# Mutating a nanobody against an iron-only hydrogenase system regulator

The target was a bacterial iron-only hydrogenase system regulator, or possibly one domain of it. The site was a face of β-strands, with aliphatic side chains bordered by lysines, together with neighbouring loops. All structures and binding outcomes described here were computed, not measured.

Target sequence: MKKSIVVIHMHRRRTAAARVQKALTDYGCIIKTRLGIHDGVLDKCSDEGLILLEVVGAPGETRALEKALKACPGVKTKTVAIPL

Starting nanobody: QVQLVESGGGLVQAGGSLRLSCAASGRTSNILAMGWFRQAPGKERDIVAAIRWKSGRAYYADSVKGRFTISRDNAKNTVYLQMNSLKPEDTAVYYCNAVSWDYEKDELAISWGQGTQVTVSS

The predicted pose of the binder on its target:
Amino acid sequence: MKKSIVVIHMHRRRTAAARVQKALTDYGCIIKTRLGIHDGVLDKCSDEGLILLEVVGAPGETRALEKALKACPGVKTKTVAIPL
Amino acid sequence: QVQLVESGGGLVQAGGSLRLSCAASGRTSNILAMGWFRQAPGKERDIVAAIRWKSGRAYYADSVKGRFTISRDNAKNTVYLQMNSLKPEDTAVYYCNAVSWDYEKDELAISWGQGTQVTVSS
Repeated sequence: MKKSIVVIHMHRRRTAAARVQKALTDYGCIIKTRLGIHDGVLDKCSDEGLILLEVVGAPGETRALEKALKACPGVKTKTVAIPL
Repeated sequence: QVQLVESGGGLVQAGGSLRLSCAASGRTSNILAMGWFRQAPGKERDIVAAIRWKSGRAYYADSVKGRFTISRDNAKNTVYLQMNSLKPEDTAVYYCNAVSWDYEKDELAISWGQGTQVTVSS
């Protein structure tokens, strides 16, 4: 098992959120922590979305999650293995 | 490309307070969020807190809610972690983290600082 940080950026949250949520649900067993971060909450609700995940799973499971996220239109993702 | 330098760690008695700082340099106009992780001896690095850079919206791990406060100073490109009511289990190396947009590669970038030691004695 290996821990990774997965960051998810949605350019248009309202159009991407359902597909992203499905991927997170499908791979829920390897997701230790999910932080959803909206910008502009006090000013007005932004359609841009940022999610940070702590993922603990086999490399193949983490890669499958990445693939599912990258298949979502308008979604960019970055995975970084935790040092040490 | 964002470089991060942490400071403010040290030795403190249980119940005490410390304030960590993390200064960002380089391509700082592209920062989307910053945060803090910590790694206790023999443990994996865990999220502590994060802050959305533009809005200032903050998120906390359950273990630190009510005791720790993350804040930022956009003008100084610096994120802070105010740690109050410290417990021995808060002992760890604290790492600053930044999520930024790399316009040259059209992708997200994740940066880490070198870490700063916090030791809470009983």

Residues are numbered sequentially along each chain, not by an antibody scheme. The nanobody's framework residues Phe37, Ile47 and Trp112 met hydrophobic target side chains, while its Asp46 paired with target Lys3 and Lys32. Among its three binding loops, CDR1 touched target Leu50, CDR2 met the loop around target Asp39, and CDR3 covered the strands bearing target Val7 and Lys78. Each design was made from, and compared with, the incumbent: the best design up to that point.

## Leu108 to Phe and Ile110 to Leu

Our model estimated that these CDR3 mutations diminished binding. Phe108 kept leucine's partners, reached target Lys76 and added a backbone hydrogen bond to target Lys78. Leu110 exchanged target Val7 and Lys78 for Ile5, and binder Phe37 lost target Leu52. The lost packing may have outweighed the new bond. The starting nanobody remained the incumbent.

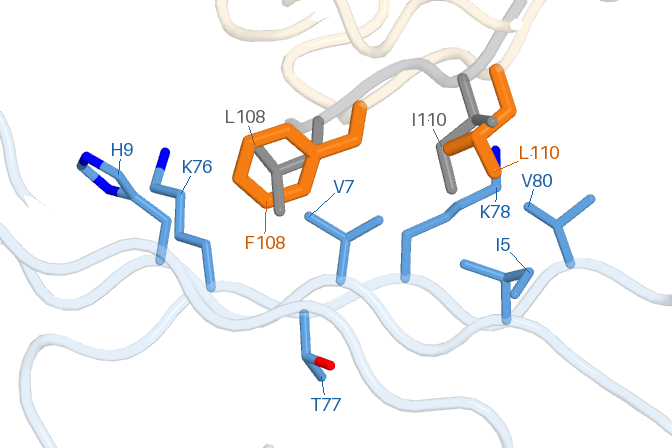
Leu108 to Phe and Ile110 to Leu, with old side chains gray, new ones orange, and target residues including Val7, Lys78 and Val80 blue. In every panel, a dashed line is a polar contact in that particular model; the discussion ignores those that don't recur across predictions.

## Leu32 to Val and Ser55 to Lys

With these mutations, the nanobody was predicted to bind more loosely, and neither was kept. Val32 in CDR1 still touched target Leu50. In CDR2, Lys55 lay against target Asp39 but lost serine's backbone hydrogen bond to it, along with the contact to target Gly40. Placing opposite charges together did not yield a salt bridge here.

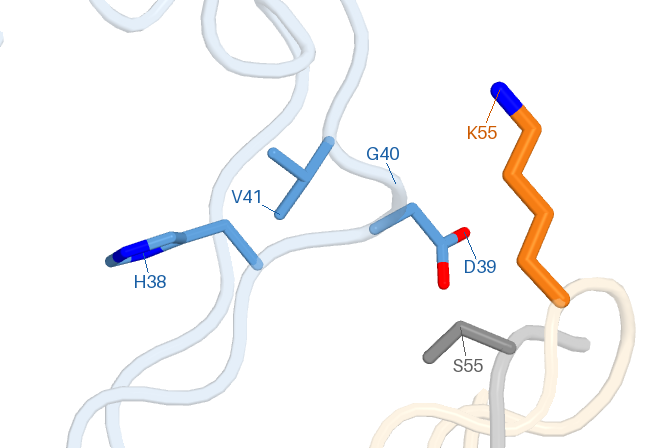
Ser55 to Lys beside target His38, Asp39, Gly40 and Val41.

## Tyr59 to Pro and Trp101 to Met

Introduced into the incumbent, this pair produced a predicted gain in binding and was carried forward. Tyr59 in CDR2 had touched target Ile37 and hydrogen-bonded to the backbone of target Gly36. Proline, which cannot donate such a bond, rested against target Leu35 instead. Met101 in CDR3 kept tryptophan's partners, target His9 and Lys76, while binder Arg57 gained a hydrogen bond to the target's His38 backbone. Smaller side chains may have let the loops settle, but neither mutation was tested alone.

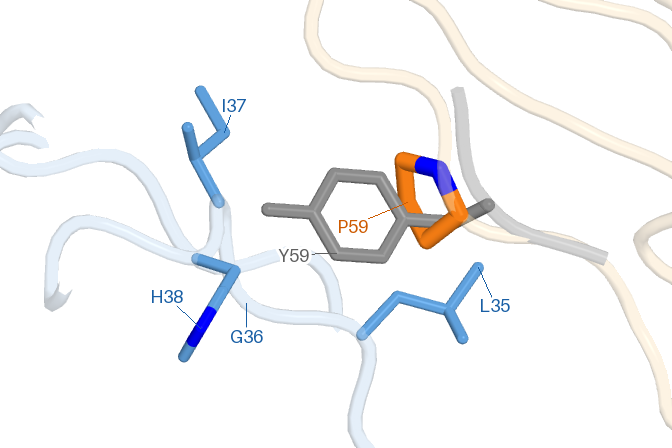
Tyr59 to Pro beside target Leu35, Gly36, Ile37 and His38.

## Asp106 to Trp and Leu108 to Ala

The model estimated that this design greatly diminished binding, and it was discarded. In CDR3, Asp106 had formed a salt bridge with target Lys76, and Leu108 had spanned target Val7, His9 and Lys76 through Lys78. The new complex could not be placed reliably, so blaming the missing charge and hydrophobic bulk is an inference from the old contacts.

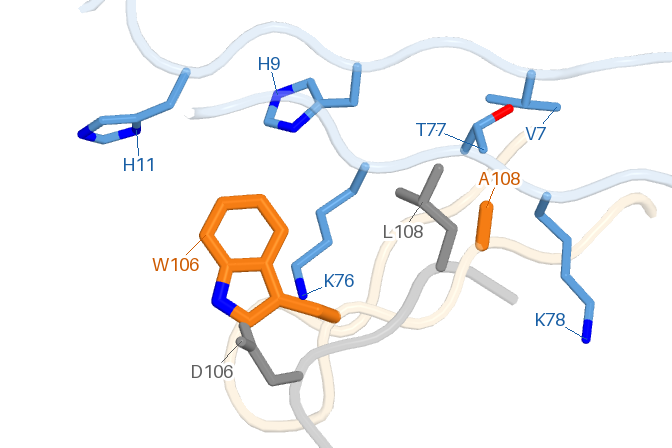
Asp106 to Trp and Leu108 to Ala, with target Val7, His9, Lys76 and Lys78.

## Leu32 to Phe and Arg57 to Ile

Once these mutations were made, the nanobody bound far more loosely in the model, so the incumbent stood. Phe32 touched target His9 in place of Leu50. Ile57 in CDR2 stayed against target His38 but lost both the hydrogen bond to its backbone and the contact with target Ile37. Binder Met101 also lost His9, suggesting that the new ring had intruded on CDR3.

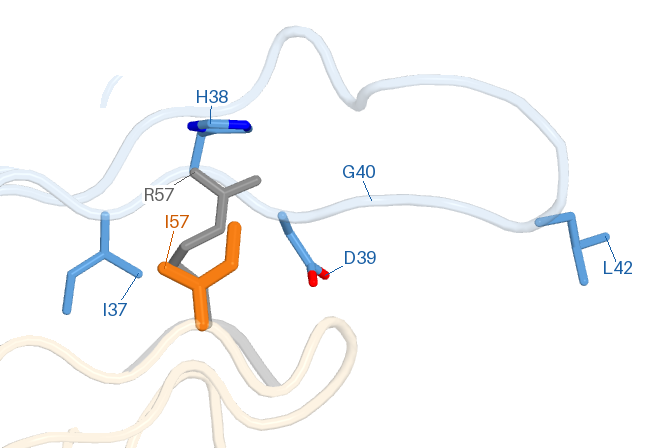
Arg57 to Ile beside target Ile37, His38 and Asp39.

## Val99 to Asp and Glu107 to Pro

These CDR3 mutations produced a large loss in predicted binding and were dropped. Val99 had rested on target Val7, whereas Glu107 had only grazed target Lys76. No dependable arrangement of the complex emerged. Burying a carboxylate against valine is generally costly, and proline restricts the backbone, so either could have contributed.

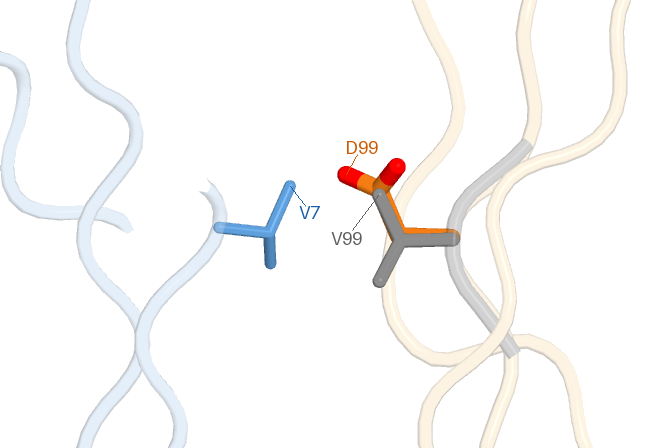
Val99 to Asp, with target Val7.

## Asp106 to Leu and Leu108 to Val

Our model estimated that this pair sharply diminished binding, leaving the incumbent in place. Uncharged Leu106 could not keep the salt bridge to target Lys76. The shorter Val108 retained target Val7 and Lys78 but lost His9, Lys76 and Thr77. With binder Met101 also leaving Lys76, CDR3 appeared to have released that edge of the site.

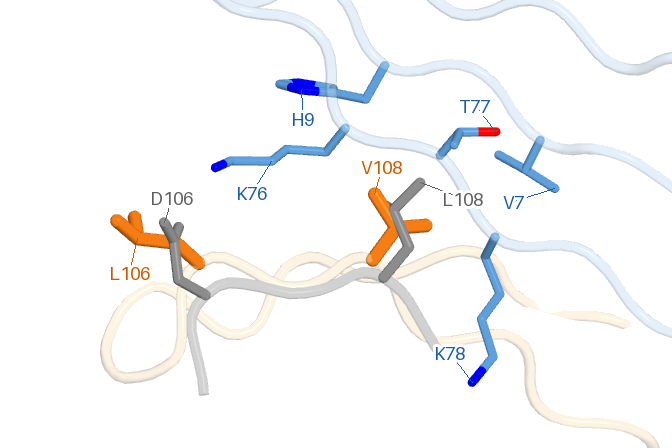
Asp106 to Leu and Leu108 to Val near target Val7, His9, Lys76 and Lys78.

## Glu107 to Gly and Leu108 to Phe

Carrying these mutations, the nanobody was predicted to bind much more loosely, and they were set aside. Gly107 made no lasting contact. Phe108 kept leucine's partners and again formed a backbone hydrogen bond to target Lys78, yet binder Phe37 and Ile47 both lost target Leu52. The ring may have shifted the framework, and glycine may have made the loop too flexible.

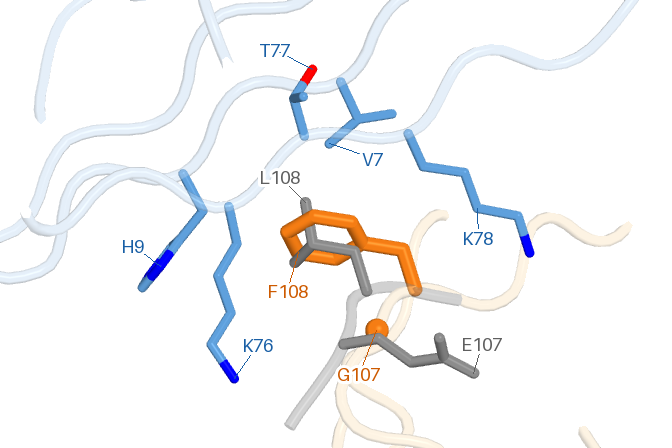
Glu107 to Gly and Leu108 to Phe near target Val7, His9, Lys76 and Lys78.

## Ala33 to Ile and Ile110 to Leu

Placed in the incumbent, these mutations produced essentially no net change in predicted binding and were not kept. Ile33 in CDR1 reached target Ile37 and Leu50, while Leu110 added target Ile5 to isoleucine's partners. The extra hydrophobic contact was perhaps offset elsewhere: binder Phe37 lost target Leu52, and binder Arg57 lost its hydrogen bond.

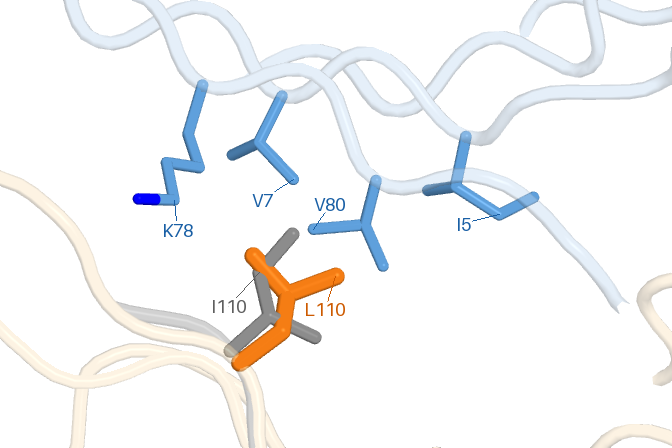
Ile110 to Leu among target Ile5, Val7, Lys78 and Val80.

## Leu32 to Ile and Ile110 to Glu

The model estimated that this design severely diminished binding, so it was dropped. Its bound structure was too uncertain to interpret. Leu32 had touched target Leu50, and Ile110 had lain against target Val7, Lys78 and Val80. Despite the nearby lysine, glutamate probably suited those valines poorly, although the mutation at position 32 may also have mattered.

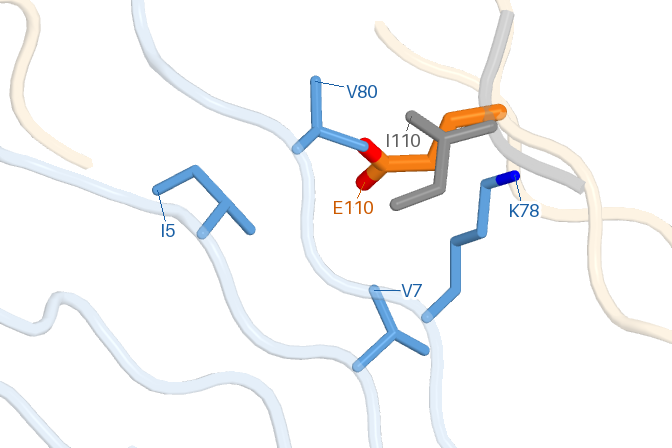
Ile110 to Glu, with target Ile5, Val7, Lys78 and Val80.

## Glu107 to Arg and Ile110 to Thr

With this pair in place, the nanobody was expected to bind more loosely, and the incumbent stayed. Arg107, like glutamate, only brushed target Lys76. The smaller, more polar Thr110 kept target Val80 but lost Val7 and Lys78, consistent with that patch preferring a substantial nonpolar side chain.

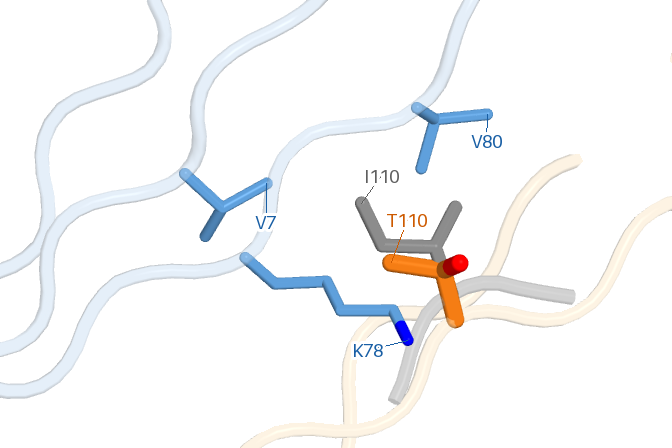
Ile110 to Thr near target Val7, Lys78 and Val80.

## Ser55 to Val and Ile110 to Phe

Introduced together, these mutations produced a gain in computed binding, making this design the incumbent. Ser55 had by now no persistent contact, and Val55 only skimmed target His38. Phe110 lost target Lys78 but covered Val7 and Val80, and binder Trp112 joined it on Val80. Aromatic cover for the valines plausibly helped, though its effect was not separated from that of Val55.

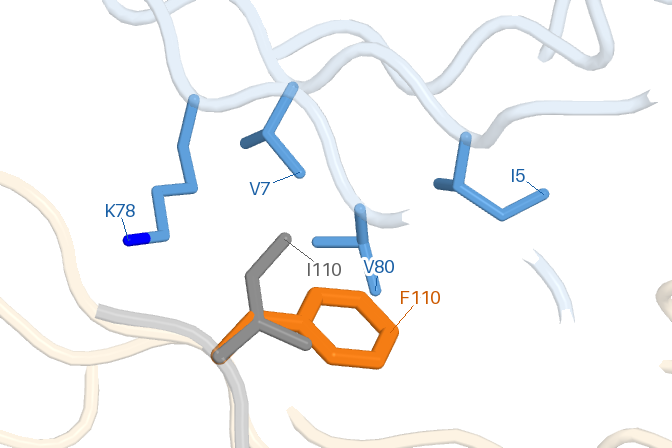
Ile110 to Phe among target Ile5, Val7, Lys78 and Val80.

## Ile51 to Trp and Arg52 to Val

Our model estimated that these CDR2 mutations greatly diminished binding, and neither was retained. Trp51 lost isoleucine's faint contact with target Ile37. Val52 kept Ile37 but gave up arginine's packing against target Leu50 and its salt bridge to target Glu48. No new polar contact compensated, and the bulky tryptophan may also have distorted the loop.

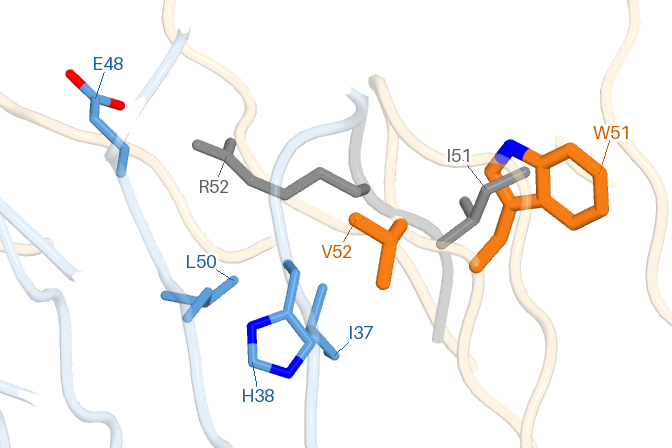
Ile51 to Trp and Arg52 to Val near target Ile37, His38, Glu48 and Leu50.

## Glu107 to Gln and Leu108 to Phe

Once mutated this way, the nanobody was predicted to bind far more loosely, so the incumbent held. Gln107 found no stable partner. Phe108 once more kept leucine's contacts and added the backbone bond to target Lys78, but binder Met101 lost target His9 and Lys76. In every design containing Phe108, other binder residues lost contacts, suggesting that the ring was hard to accommodate.

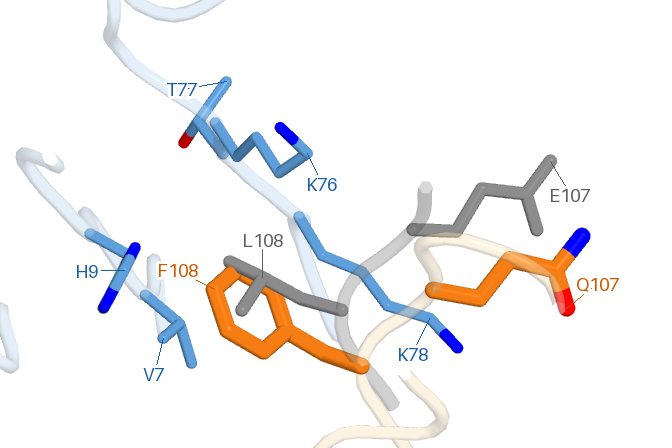
Glu107 to Gln and Leu108 to Phe near target Val7, His9, Lys76 and Lys78.

## Leu32 to Ile and Leu108 to Thr

This pair produced a large loss in modelled binding and was discarded. Ile32 made fuller contact with target His9 and Leu50, but Thr108 kept only glancing contacts with target Val7 and Lys78. Binder Val99 and Met101 lost target Val7 and Lys76, respectively, so Leu108 may have been supporting the surrounding loop.

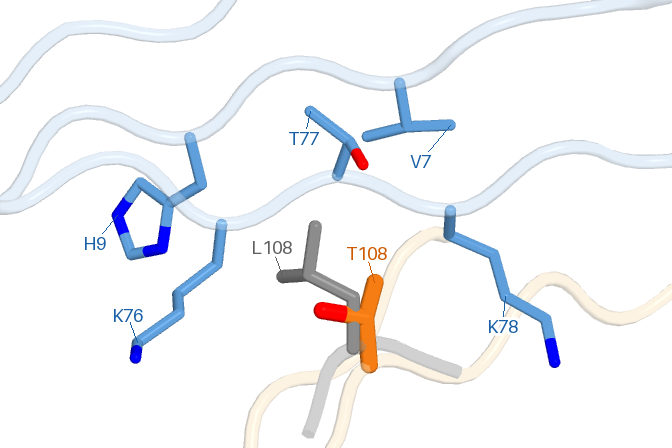
Leu108 to Thr near target Val7, His9, Lys76 and Lys78.

## Arg52 to Ser and Pro59 to Arg

The model estimated that these mutations boosted binding, and both were kept. Ser52 gave up arginine's contacts, including the salt bridge to target Glu48, and hydrogen-bonded to target Asp39. Binder Lys54 and Val55 gained backbone hydrogen bonds to the same aspartate. Arg59 kept proline's packing against target Leu35 and Ile37 and restored the bond to the Gly36 backbone once made by tyrosine. Unlike valine, serine offered a hydroxyl, which may have helped CDR2 close around Asp39, but the predicted gain belonged to the pair.

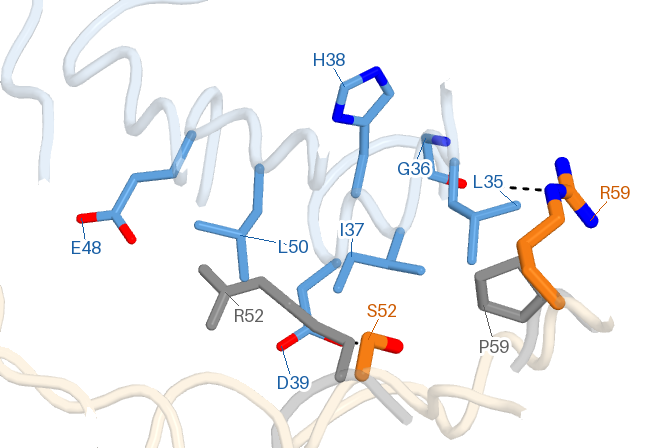
Arg52 to Ser and Pro59 to Arg near target Leu35, Gly36, Ile37, Asp39 and Glu48.

## The resulting nanobody and what the target wants

The best design carried Arg52 to Ser, Ser55 to Val, Tyr59 to Arg (by way of proline), Trp101 to Met and Ile110 to Phe. It was predicted to bind far better than the starting nanobody, and its interface was modelled with confidence.

Final sequence: QVQLVESGGGLVQAGGSLRLSCAASGRTSNILAMGWFRQAPGKERDIVAAISWKVGRARYADSVKGRFTISRDNAKNTVYLQMNSLKPEDTAVYYCNAVSMDYEKDELAFSWGQGTQVTVSS

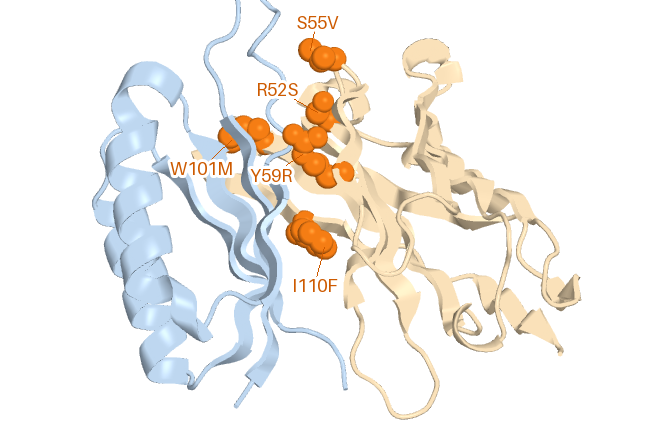
The whole final complex, with the target pale blue, the binder pale orange, and side chains that differ from the start as orange spheres.

The predictions favored well-fitted hydrophobic cover over the target's strands: binder Val99, Met101, Leu108 and Phe110, with Asp106 pairing with target Lys76 at the edge. At the target's loop, they favored small, polar Ser52 together with long, hydrogen-bonding Arg59, and backbone bonds between CDR2 and target Asp39. Framework Phe37, Arg45, Asp46, Ile47 and Trp112 also carried the interface, though no alternatives were tried.

The predictions disfavored every design that replaced binder Leu108, whether with a larger or a smaller residue, and every design that replaced Leu32 or Asp106. They also argued against acidic residues at 99 or 110, and against threonine at 110. Because mutations always came in pairs, these preferences remain inferences, with the most repeated support for keeping leucine at 108.